Mutating a nanobody against a RelE/ParE family toxin

The surface covered by this nanobody centred on a helix of its target, a bacterial RelE/ParE family toxin from a type II toxin-antitoxin system. Alanines, leucines and a tyrosine gave the helix a nonpolar face with acidic residues along it, and a strand phenylalanine and a loop arginine lay nearby. All structures and binding outcomes here were predicted by computation, and none came from an assay.

Target sequence: MRIFKTRHFQRWVRKTALSDAALRKAVQEMTAGLIDTDLGGGVVKKRIGLAGRGKRGGARTLVATNKGNRWFFLFGFEKSERDNIGGDELQALQAYAADLLLLSAAHLDAAVADGALLEITDD

Starting nanobody, numbered sequentially like the target: EVQLQASGGGLVQAGGSLRLSCAASGSIFGIPGKAWYRQSPGKERELVAKSIGGKTSYADSVKGRFTISNDAAKNTVDLQMNSLKPEDTAVYYCNAESLIFRGARISVESVWGQGTQVTVSS

Here is the predicted structure of the unmutated complex.
Amino acid sequence: MRIFKTRHFQRWVRKTALSDAALRKAVQEMTAGLIDTDLGGGVVKKRIGLAGRGKRGGARTLVATNKGNRWFFLFGFEKSERDNIGGDELQALQAYAADLLLLSAAHLDAAVADGALLEITDD
Amino acid sequence: EVQLQASGGGLVQAGGSLRLSCAASGSIFGIPGKAWYRQSPGKERELVAKSIGGKTSYADSVKGRFTISNDAAKNTVDLQMNSLKPEDTAVYYCNAESLIFRGARISVESVWGQGTQVTVSS
């Protein structure tokens, strides 16, 4: 099982209190079926609590996944920034998710080497 | 960012073949849409072939004759054109659609290569 962040997600998440450990825990919860919304097209929504705030006051993340061995954090926002994403935005994310989910292990390794994706490892 | 450079155009006899190539300066995998368009004089630019998420689609006028493909090793989006007809004469443009993230908003931006001329003589 491999877990990634896009460069955009990394730039956003650094402004939050979310750690890679919190992101790994969110993936573990999602593998157990704890997904807030399945948006279709390989895109799911997951709320992740911030320290001392719970999930209601935490971050919303959009994740590309085959619900198995591939997990890509694409986009994140807090409720103070917006309530939800629009239909056109979702369609764009679904197209991106489809491409990401077709990448071979070799292409993923190259994307990590290039810095296009950042891999979350079990350290 | 992706920058695109199209090549492979030229003059060819009807029934012949050409392979167009669109070289990218960044990785074209992970970009949702890759496409070829063409424009004949006095006409609007038209979609010829599109690849998104590994799924391909073609204009009816080129189905069975043209094939779009991605080559990760060469970092190109190619268009193989077979059984060329004089009506395929046009300037051919490659296109990639890239996601742009602005704060909490997502949009799609088209990136275009320079055109390459294809001329099919009878």

At the start, CDR1 laid Phe29 against the toxin's Leu103 and His107, and Pro32 against its Ala95 and Tyr96. The nanobody's Lys34 formed a salt bridge with toxin Asp99. CDR3 placed Leu99 on the helix, Phe101 on the toxin's His8 and Phe75, and Ile106 between helix and strand. Each candidate was made from the best design so far, the template, and compared with it. Mutations always refer to the nanobody.

1. The sequence containing methionine in place of Ala104 was predicted to bind with about unchanged tightness. This CDR3 residue kept its backbone hydrogen bond to toxin Arg82 but traded packing on the toxin's Glu81 and Arg82 for Phe77, while nanobody Ile52 left toxin Ala95. Gains and losses apparently balanced, and the template stayed.

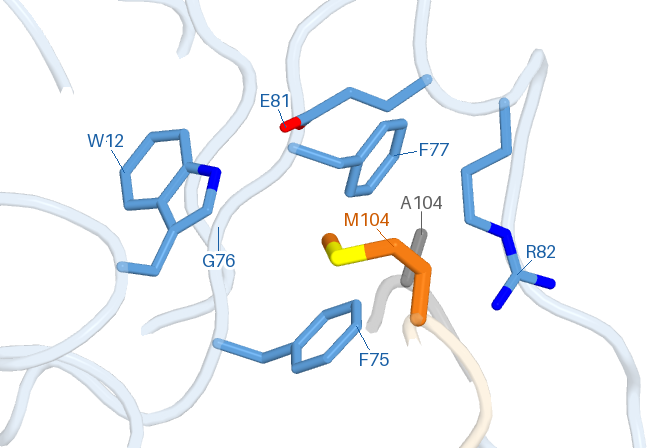
Methionine in place of Ala104 near toxin Phe77, Glu81 and Arg82, with the old side chain gray, the new one orange and toxin residues blue. Here and below, any dashes link polar atoms that lie close in one sampled model; the discussion ignores those that don't recur across predictions.

2. With proline in place of Gly53, the predicted affinity moved downward. The glycine, in CDR2, had made a backbone hydrogen bond to toxin Asp99, and the mutant could not be placed reliably. Proline restricts the backbone and lacks an amide hydrogen, either of which might have unsettled this turn.

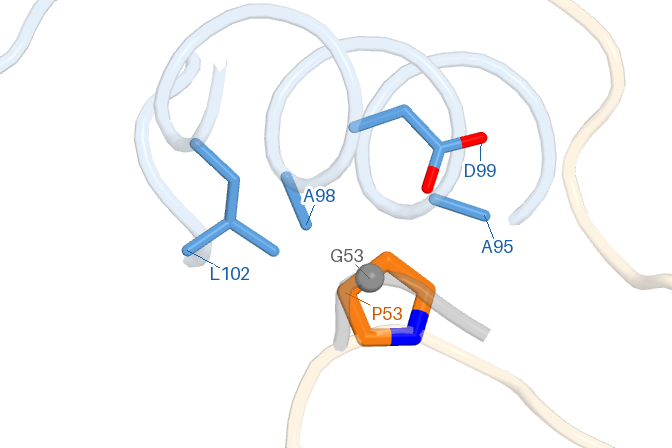
Proline in place of Gly53, beside toxin Ala95, Ala98, Asp99 and Leu102.

3. The variant with lysine in place of Ile106 bound worse, by prediction. Isoleucine had rested on the toxin's Phe75, Glu89 and Leu93, with a backbone hydrogen bond to Glu89. No dependable binding geometry emerged for lysine. Despite the nearby glutamate, a charge probably suited this largely nonpolar site poorly.

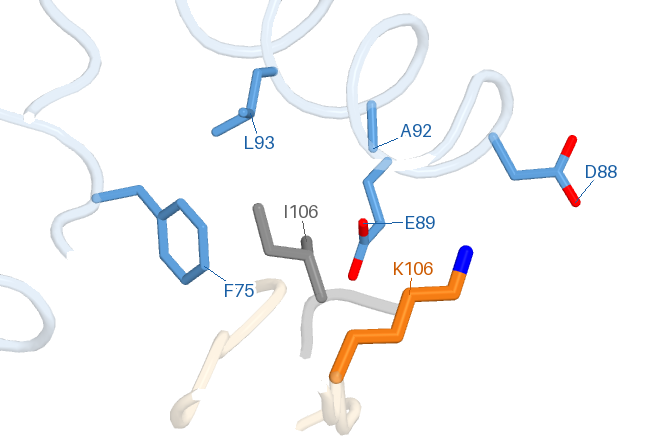
Lysine in place of Ile106, with toxin Phe75, Glu89 and Leu93.

4. The candidate with phenylalanine in place of Gly54 and tyrosine in place of Ile106 was expected to bind less strongly. Gly54, in CDR2, had only grazed the toxin's Asp99 and Leu102, whereas Ile106 had been well seated. The modelled complex was uncertain, and either new ring could have been too bulky.

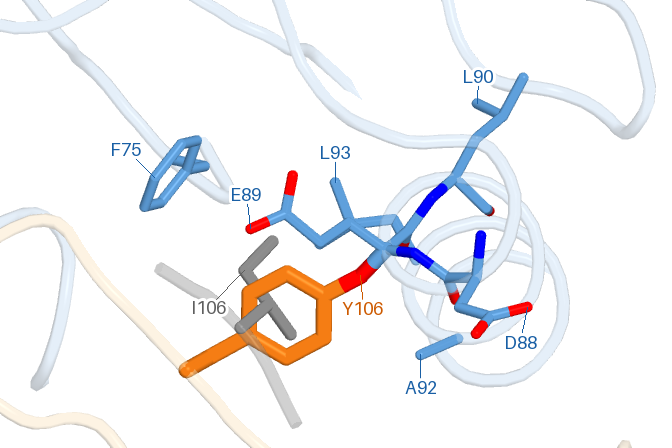
Tyrosine in place of Ile106, among toxin Phe75, Glu89, Ala92 and Leu93.

5. The sequence containing isoleucine in place of Phe29 was computed to bind more tightly, and became the template. This CDR1 side chain kept its contact with toxin Leu103 and exchanged the toxin's His107 for Ala111. A smaller, branched hydrocarbon seemingly fitted this patch better than a ring, even though nanobody Ile52 lost its packing on toxin Ala95.

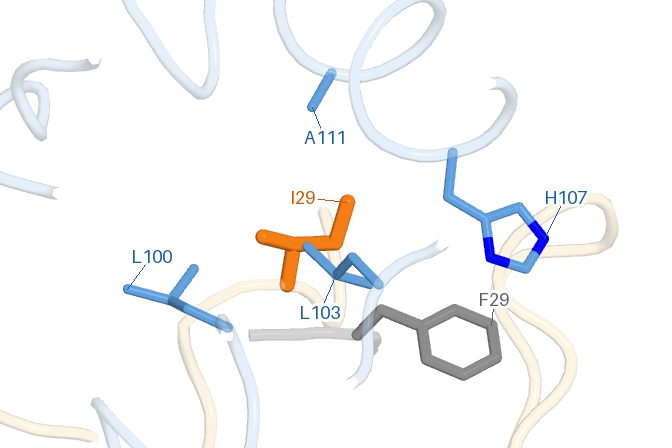
Isoleucine in place of Phe29, near toxin Leu100, Leu103, His107 and Ala111.

6. With phenylalanine in place of Gly53 and glutamate in place of Leu99, the predicted affinity fell steeply. Gly53 had skimmed the toxin helix, and Leu99 had covered its Ala92 and Tyr96. The mutant had no trustworthy placement. Crowding by the ring and burial of a carboxylate were both plausible causes, and could not be separated.

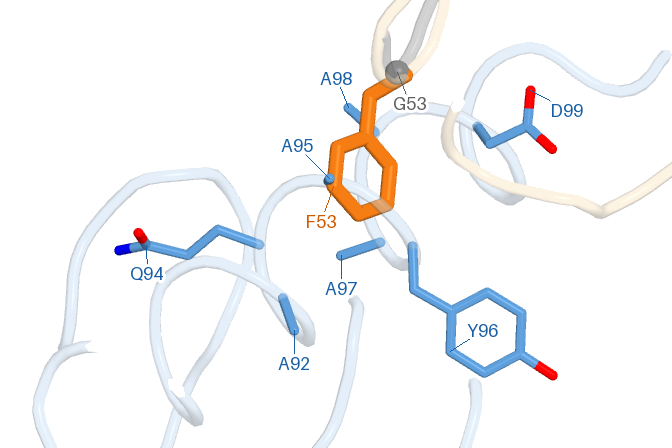
Phenylalanine in place of Gly53, laid onto the template's pose beside toxin Ala95, Ala98 and Asp99.

7. The variant with methionine in place of Gly30, asparagine in place of Phe101 and glutamine in place of Ala104 bound far worse, by prediction. In the template, Gly30 had brushed toxin Tyr96 and Asp99, Phe101 had lain against toxin His8 and Phe75, and Ala104 had held toxin Arg82. Losing the aromatic packing was a reasonable suspect, but the mutations came together and gave no reliable structure.

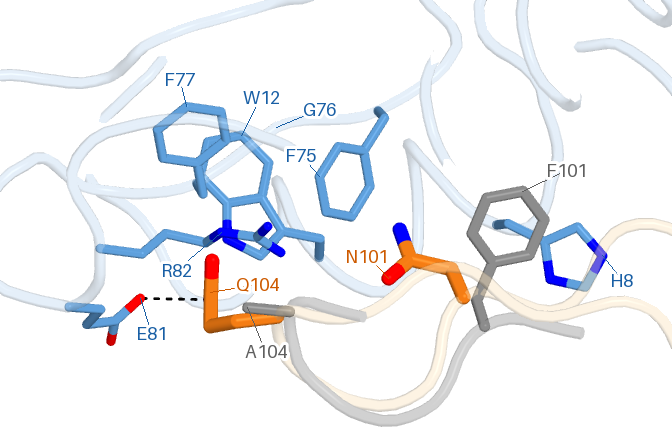
Glutamine in place of Ala104 and asparagine in place of Phe101, with toxin His8, Phe75 and Arg82.

8. The candidate with tyrosines in place of Ile31 and Pro32 and asparagine in place of Gly53 was expected to bind less strongly. Position 31 stayed at the fringe of toxin Asp99. Tyr32 added toxin Tyr96 to the Ala95 contact that proline made in this template, and Asn53 settled onto the toxin's Ala95 and Ala98. These fuller contacts did not explain the decline.

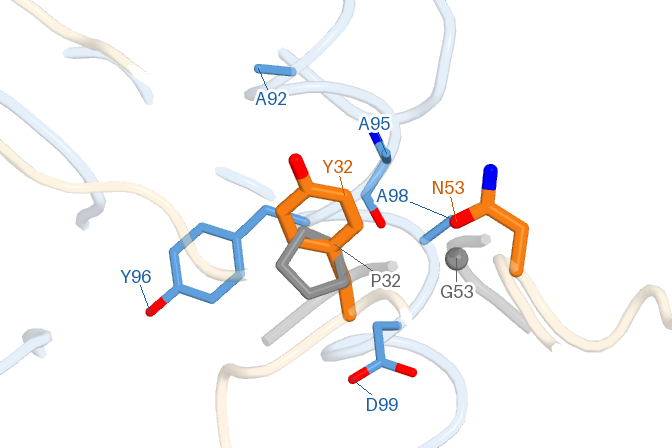
Tyrosine in place of Pro32 and asparagine in place of Gly53, beside toxin Ala95, Tyr96 and Ala98.

9. The sequence containing isoleucine in place of Pro32 and lysine in place of Ile52 was predicted to bind more tightly, and both mutations were carried forward. Where proline had met only toxin Ala95, Ile32 spanned Ala92, Ala95 and Tyr96, and Lys52 in CDR2 firmed up a marginal contact with the same Ala95. Nanobody Ile29 moved from toxin Leu103 to Tyr96 and Ala116. Broader nonpolar coverage may have outweighed the loss of the salt bridge from Lys34 to toxin Asp99, though neither mutation was tested alone.

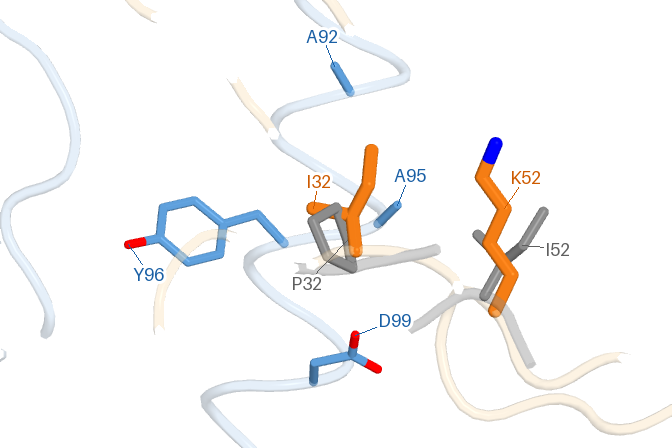
Isoleucine in place of Pro32 and lysine in place of Ile52, with toxin Ala92, Ala95 and Tyr96.

10. With lysine in place of Ile106, now on the newer template, the computed affinity moved downward. Lysine kept toxin Phe75 but left Glu89 and Leu93 for the toxin's Phe77, Ile85 and a hydrogen bond to the Arg82 backbone. The nanobody shifted, regaining its Lys34 salt bridge, rearranging its Ile29 contacts and lifting its Leu99 off toxin Ala92. The new polar contacts apparently could not replace the isoleucine's fit.

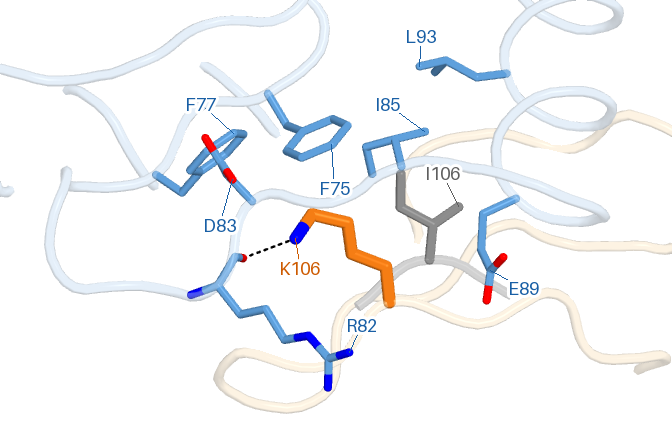
Lysine in place of Ile106, with toxin Phe75, Phe77, Arg82, Ile85 and Glu89.

11. The variant with isoleucine in place of Leu99 bound better, by prediction, and became the template. It retained the toxin's Ala92 and Tyr96 and reached Leu93, while its CDR3 neighbour Phe101 gained toxin Leu93 and Tyr96. Since the two side chains are isomers, shape was the likely cause, with branching nearer the backbone perhaps helping the loop sit against the helix.

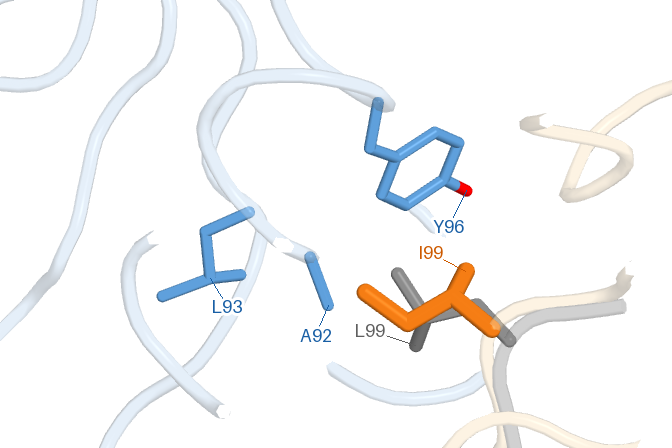
Isoleucine in place of Leu99, against toxin Ala92, Leu93 and Tyr96.

12. The candidate with leucine in place of Ile29 and aspartate in place of Gly103 was expected to bind about as strongly, and was not adopted. Leucine kept toxin Leu100 and Ala116 and swapped Tyr96 and Ala111 for Leu117, a seemingly even nonpolar trade. Gly103 had grazed toxin His8 and Phe75, whereas aspartate found no lasting partner. Nanobody Arg105 also drew away from toxin Arg82, losing both packing and an unfavorable pairing of charges.

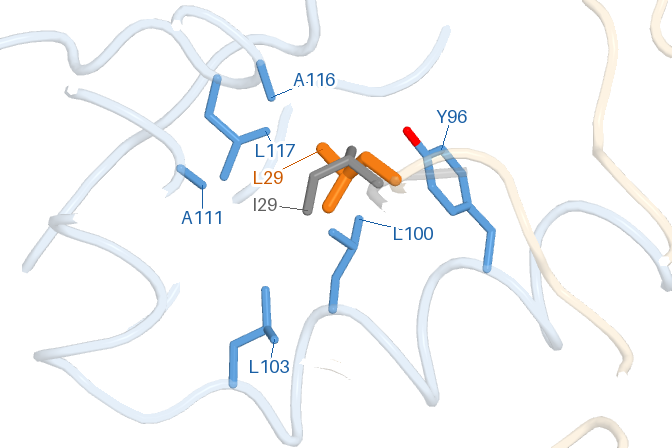
Leucine in place of Ile29, near toxin Tyr96, Leu100, Ala116 and Leu117.

13. The sequence containing valine in place of Ile31 and alanine in place of Ile32 was predicted to bind far more loosely. Position 31 remained peripheral, but Ala32 scarcely reached the helix where isoleucine had covered toxin Ala92, Ala95 and Tyr96. Nanobody Ile29 gained a backbone hydrogen bond to toxin Tyr96 while losing Ala111 and Ala116. The contacts pointed toward the truncation at 32, without isolating it.

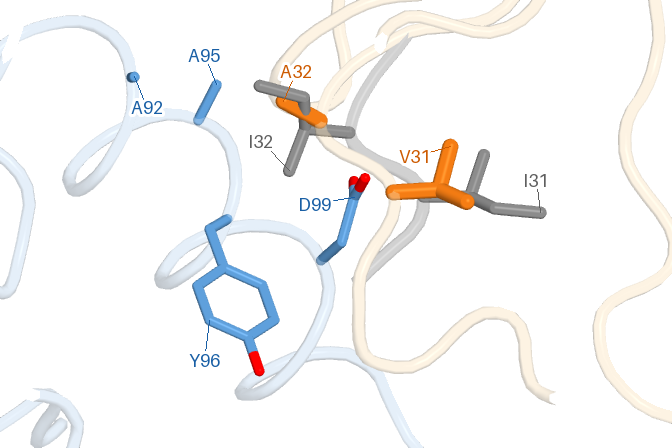
Alanine in place of Ile32 and valine in place of Ile31, beside toxin Ala92, Ala95, Tyr96 and Asp99.

14. With threonine in place of Gly53 and leucine in place of Ile99, the modelled affinity dropped. Thr53 took up packing on toxin Ala95 as nanobody Lys52 lost it. Leucine touched the same residues as isoleucine, yet nanobody Phe101 came off toxin Leu93. That agreed with candidate 11 in suggesting that Ile99 helped position its neighbour, although threonine may have shared the cost.

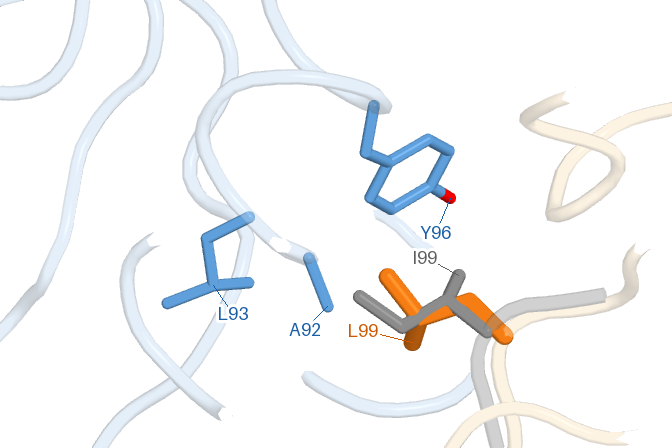
Leucine in place of Ile99, with toxin Ala92, Leu93 and Tyr96.

15. The variant with phenylalanine in place of Ser27, asparagine in place of Ile29 and isoleucine in place of Val108 bound worse, by prediction. Phe27 lost serine's faint contact with toxin Ala116, while in CDR3 Ile108 closed onto toxin Ala92 and Ala104 onto Glu81. Asn29 hydrogen-bonded to the toxin's Ala116 backbone but gave up packing on its Tyr96, Leu100, Ala111 and Ala116. That was probably a poor exchange, though the other mutations could have contributed.

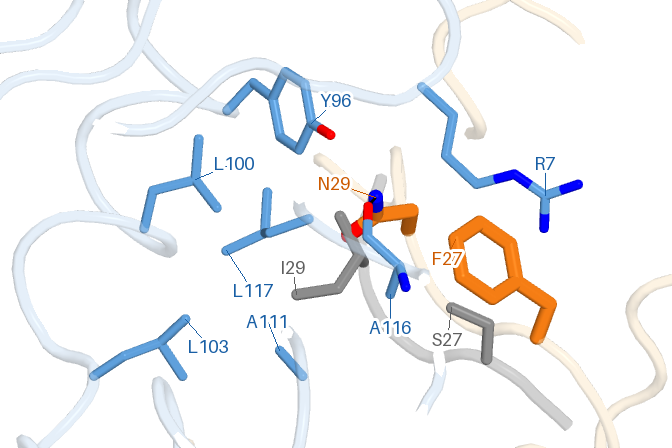
Asparagine in place of Ile29 and phenylalanine in place of Ser27, near toxin Tyr96, Leu100, Ala111 and Ala116.

16. The candidate with threonine in place of Ile28, asparagine in place of Gly30 and threonine in place of Ser98 was expected to bind more strongly, and all three mutations entered the template. Asn30 made a hydrogen bond to toxin Tyr96, which glycine had merely brushed, while nanobody Ile29 released toxin Tyr96 and Ala111. Positions 28 and 98 had no persistent contact before or after. The new bond was the visible gain, but the threonines might have helped shape their loops.

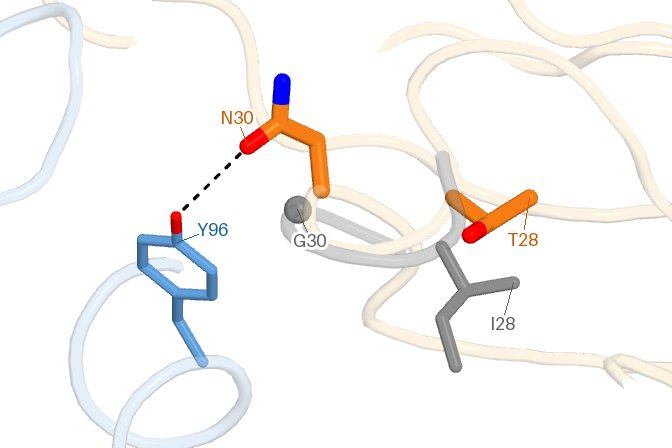
Asparagine in place of Gly30 and threonine in place of Ile28, with toxin Tyr96.

17. The sequence containing proline in place of Ile106 was computed to bind more loosely. Proline still lay against the toxin's Phe75, Glu89 and Leu93, but the backbone hydrogen bond to Glu89 disappeared. As proline has no amide hydrogen to donate, this suggested that the main chain mattered here as well as the side chain.

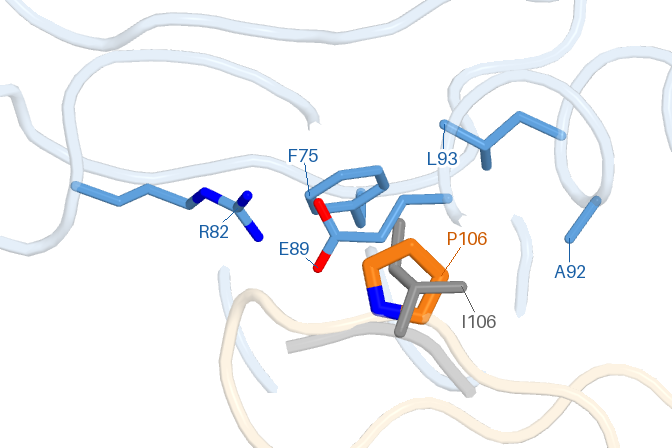
Proline in place of Ile106, against toxin Phe75, Glu89 and Leu93.

The best design was candidate 16, predicted to bind far better than the starting nanobody and modelled with a confident interface. It had acquired Thr28, Ile29, Asn30, Ile32, Lys52, Thr98 and Ile99.

Final sequence: EVQLQASGGGLVQAGGSLRLSCAASGSTINIIGKAWYRQSPGKERELVAKSKGGKTSYADSVKGRFTISNDAAKNTVDLQMNSLKPEDTAVYYCNAETIIFRGARISVESVWGQGTQVTVSS

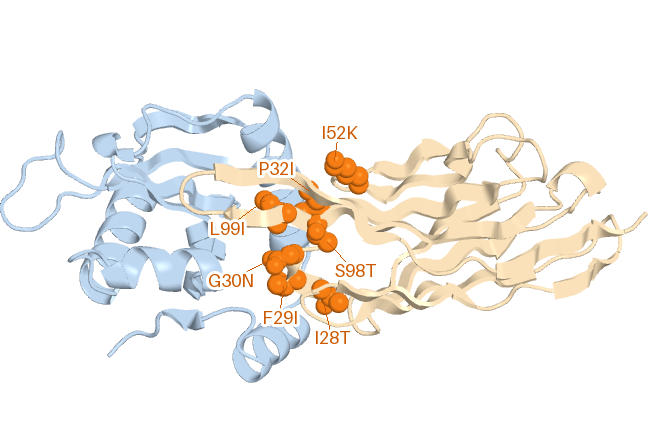
The whole final complex, with the toxin pale blue, the nanobody pale orange and side chains that differ from the start as orange spheres.

Against this toxin, the predictions favored branched nonpolar side chains along the helix. Nanobody Ile32 and Ile99 together covered the toxin's Ala92, Leu93, Ala95 and Tyr96, and an aliphatic residue at 29 suited the patch around toxin Leu100 and Ala116. In CDR3, Phe101 and Ile106 bridged toxin Phe75 and Leu93. The favored design added backbone hydrogen bonds from 104 and 106 to toxin Arg82 and Glu89, along with Asn30 bonded to toxin Tyr96 and Lys52 lying on toxin Ala95, the last two tested only in combination. The salt bridge to toxin Asp99 appeared dispensable.

The predictions disfavored lysine or proline at nanobody position 106, and every candidate that replaced Gly53. Less certainly, because other mutations accompanied them, they argued against polar residues at 29, 99 or 101, alanine or tyrosine at 32, and tyrosine at 106.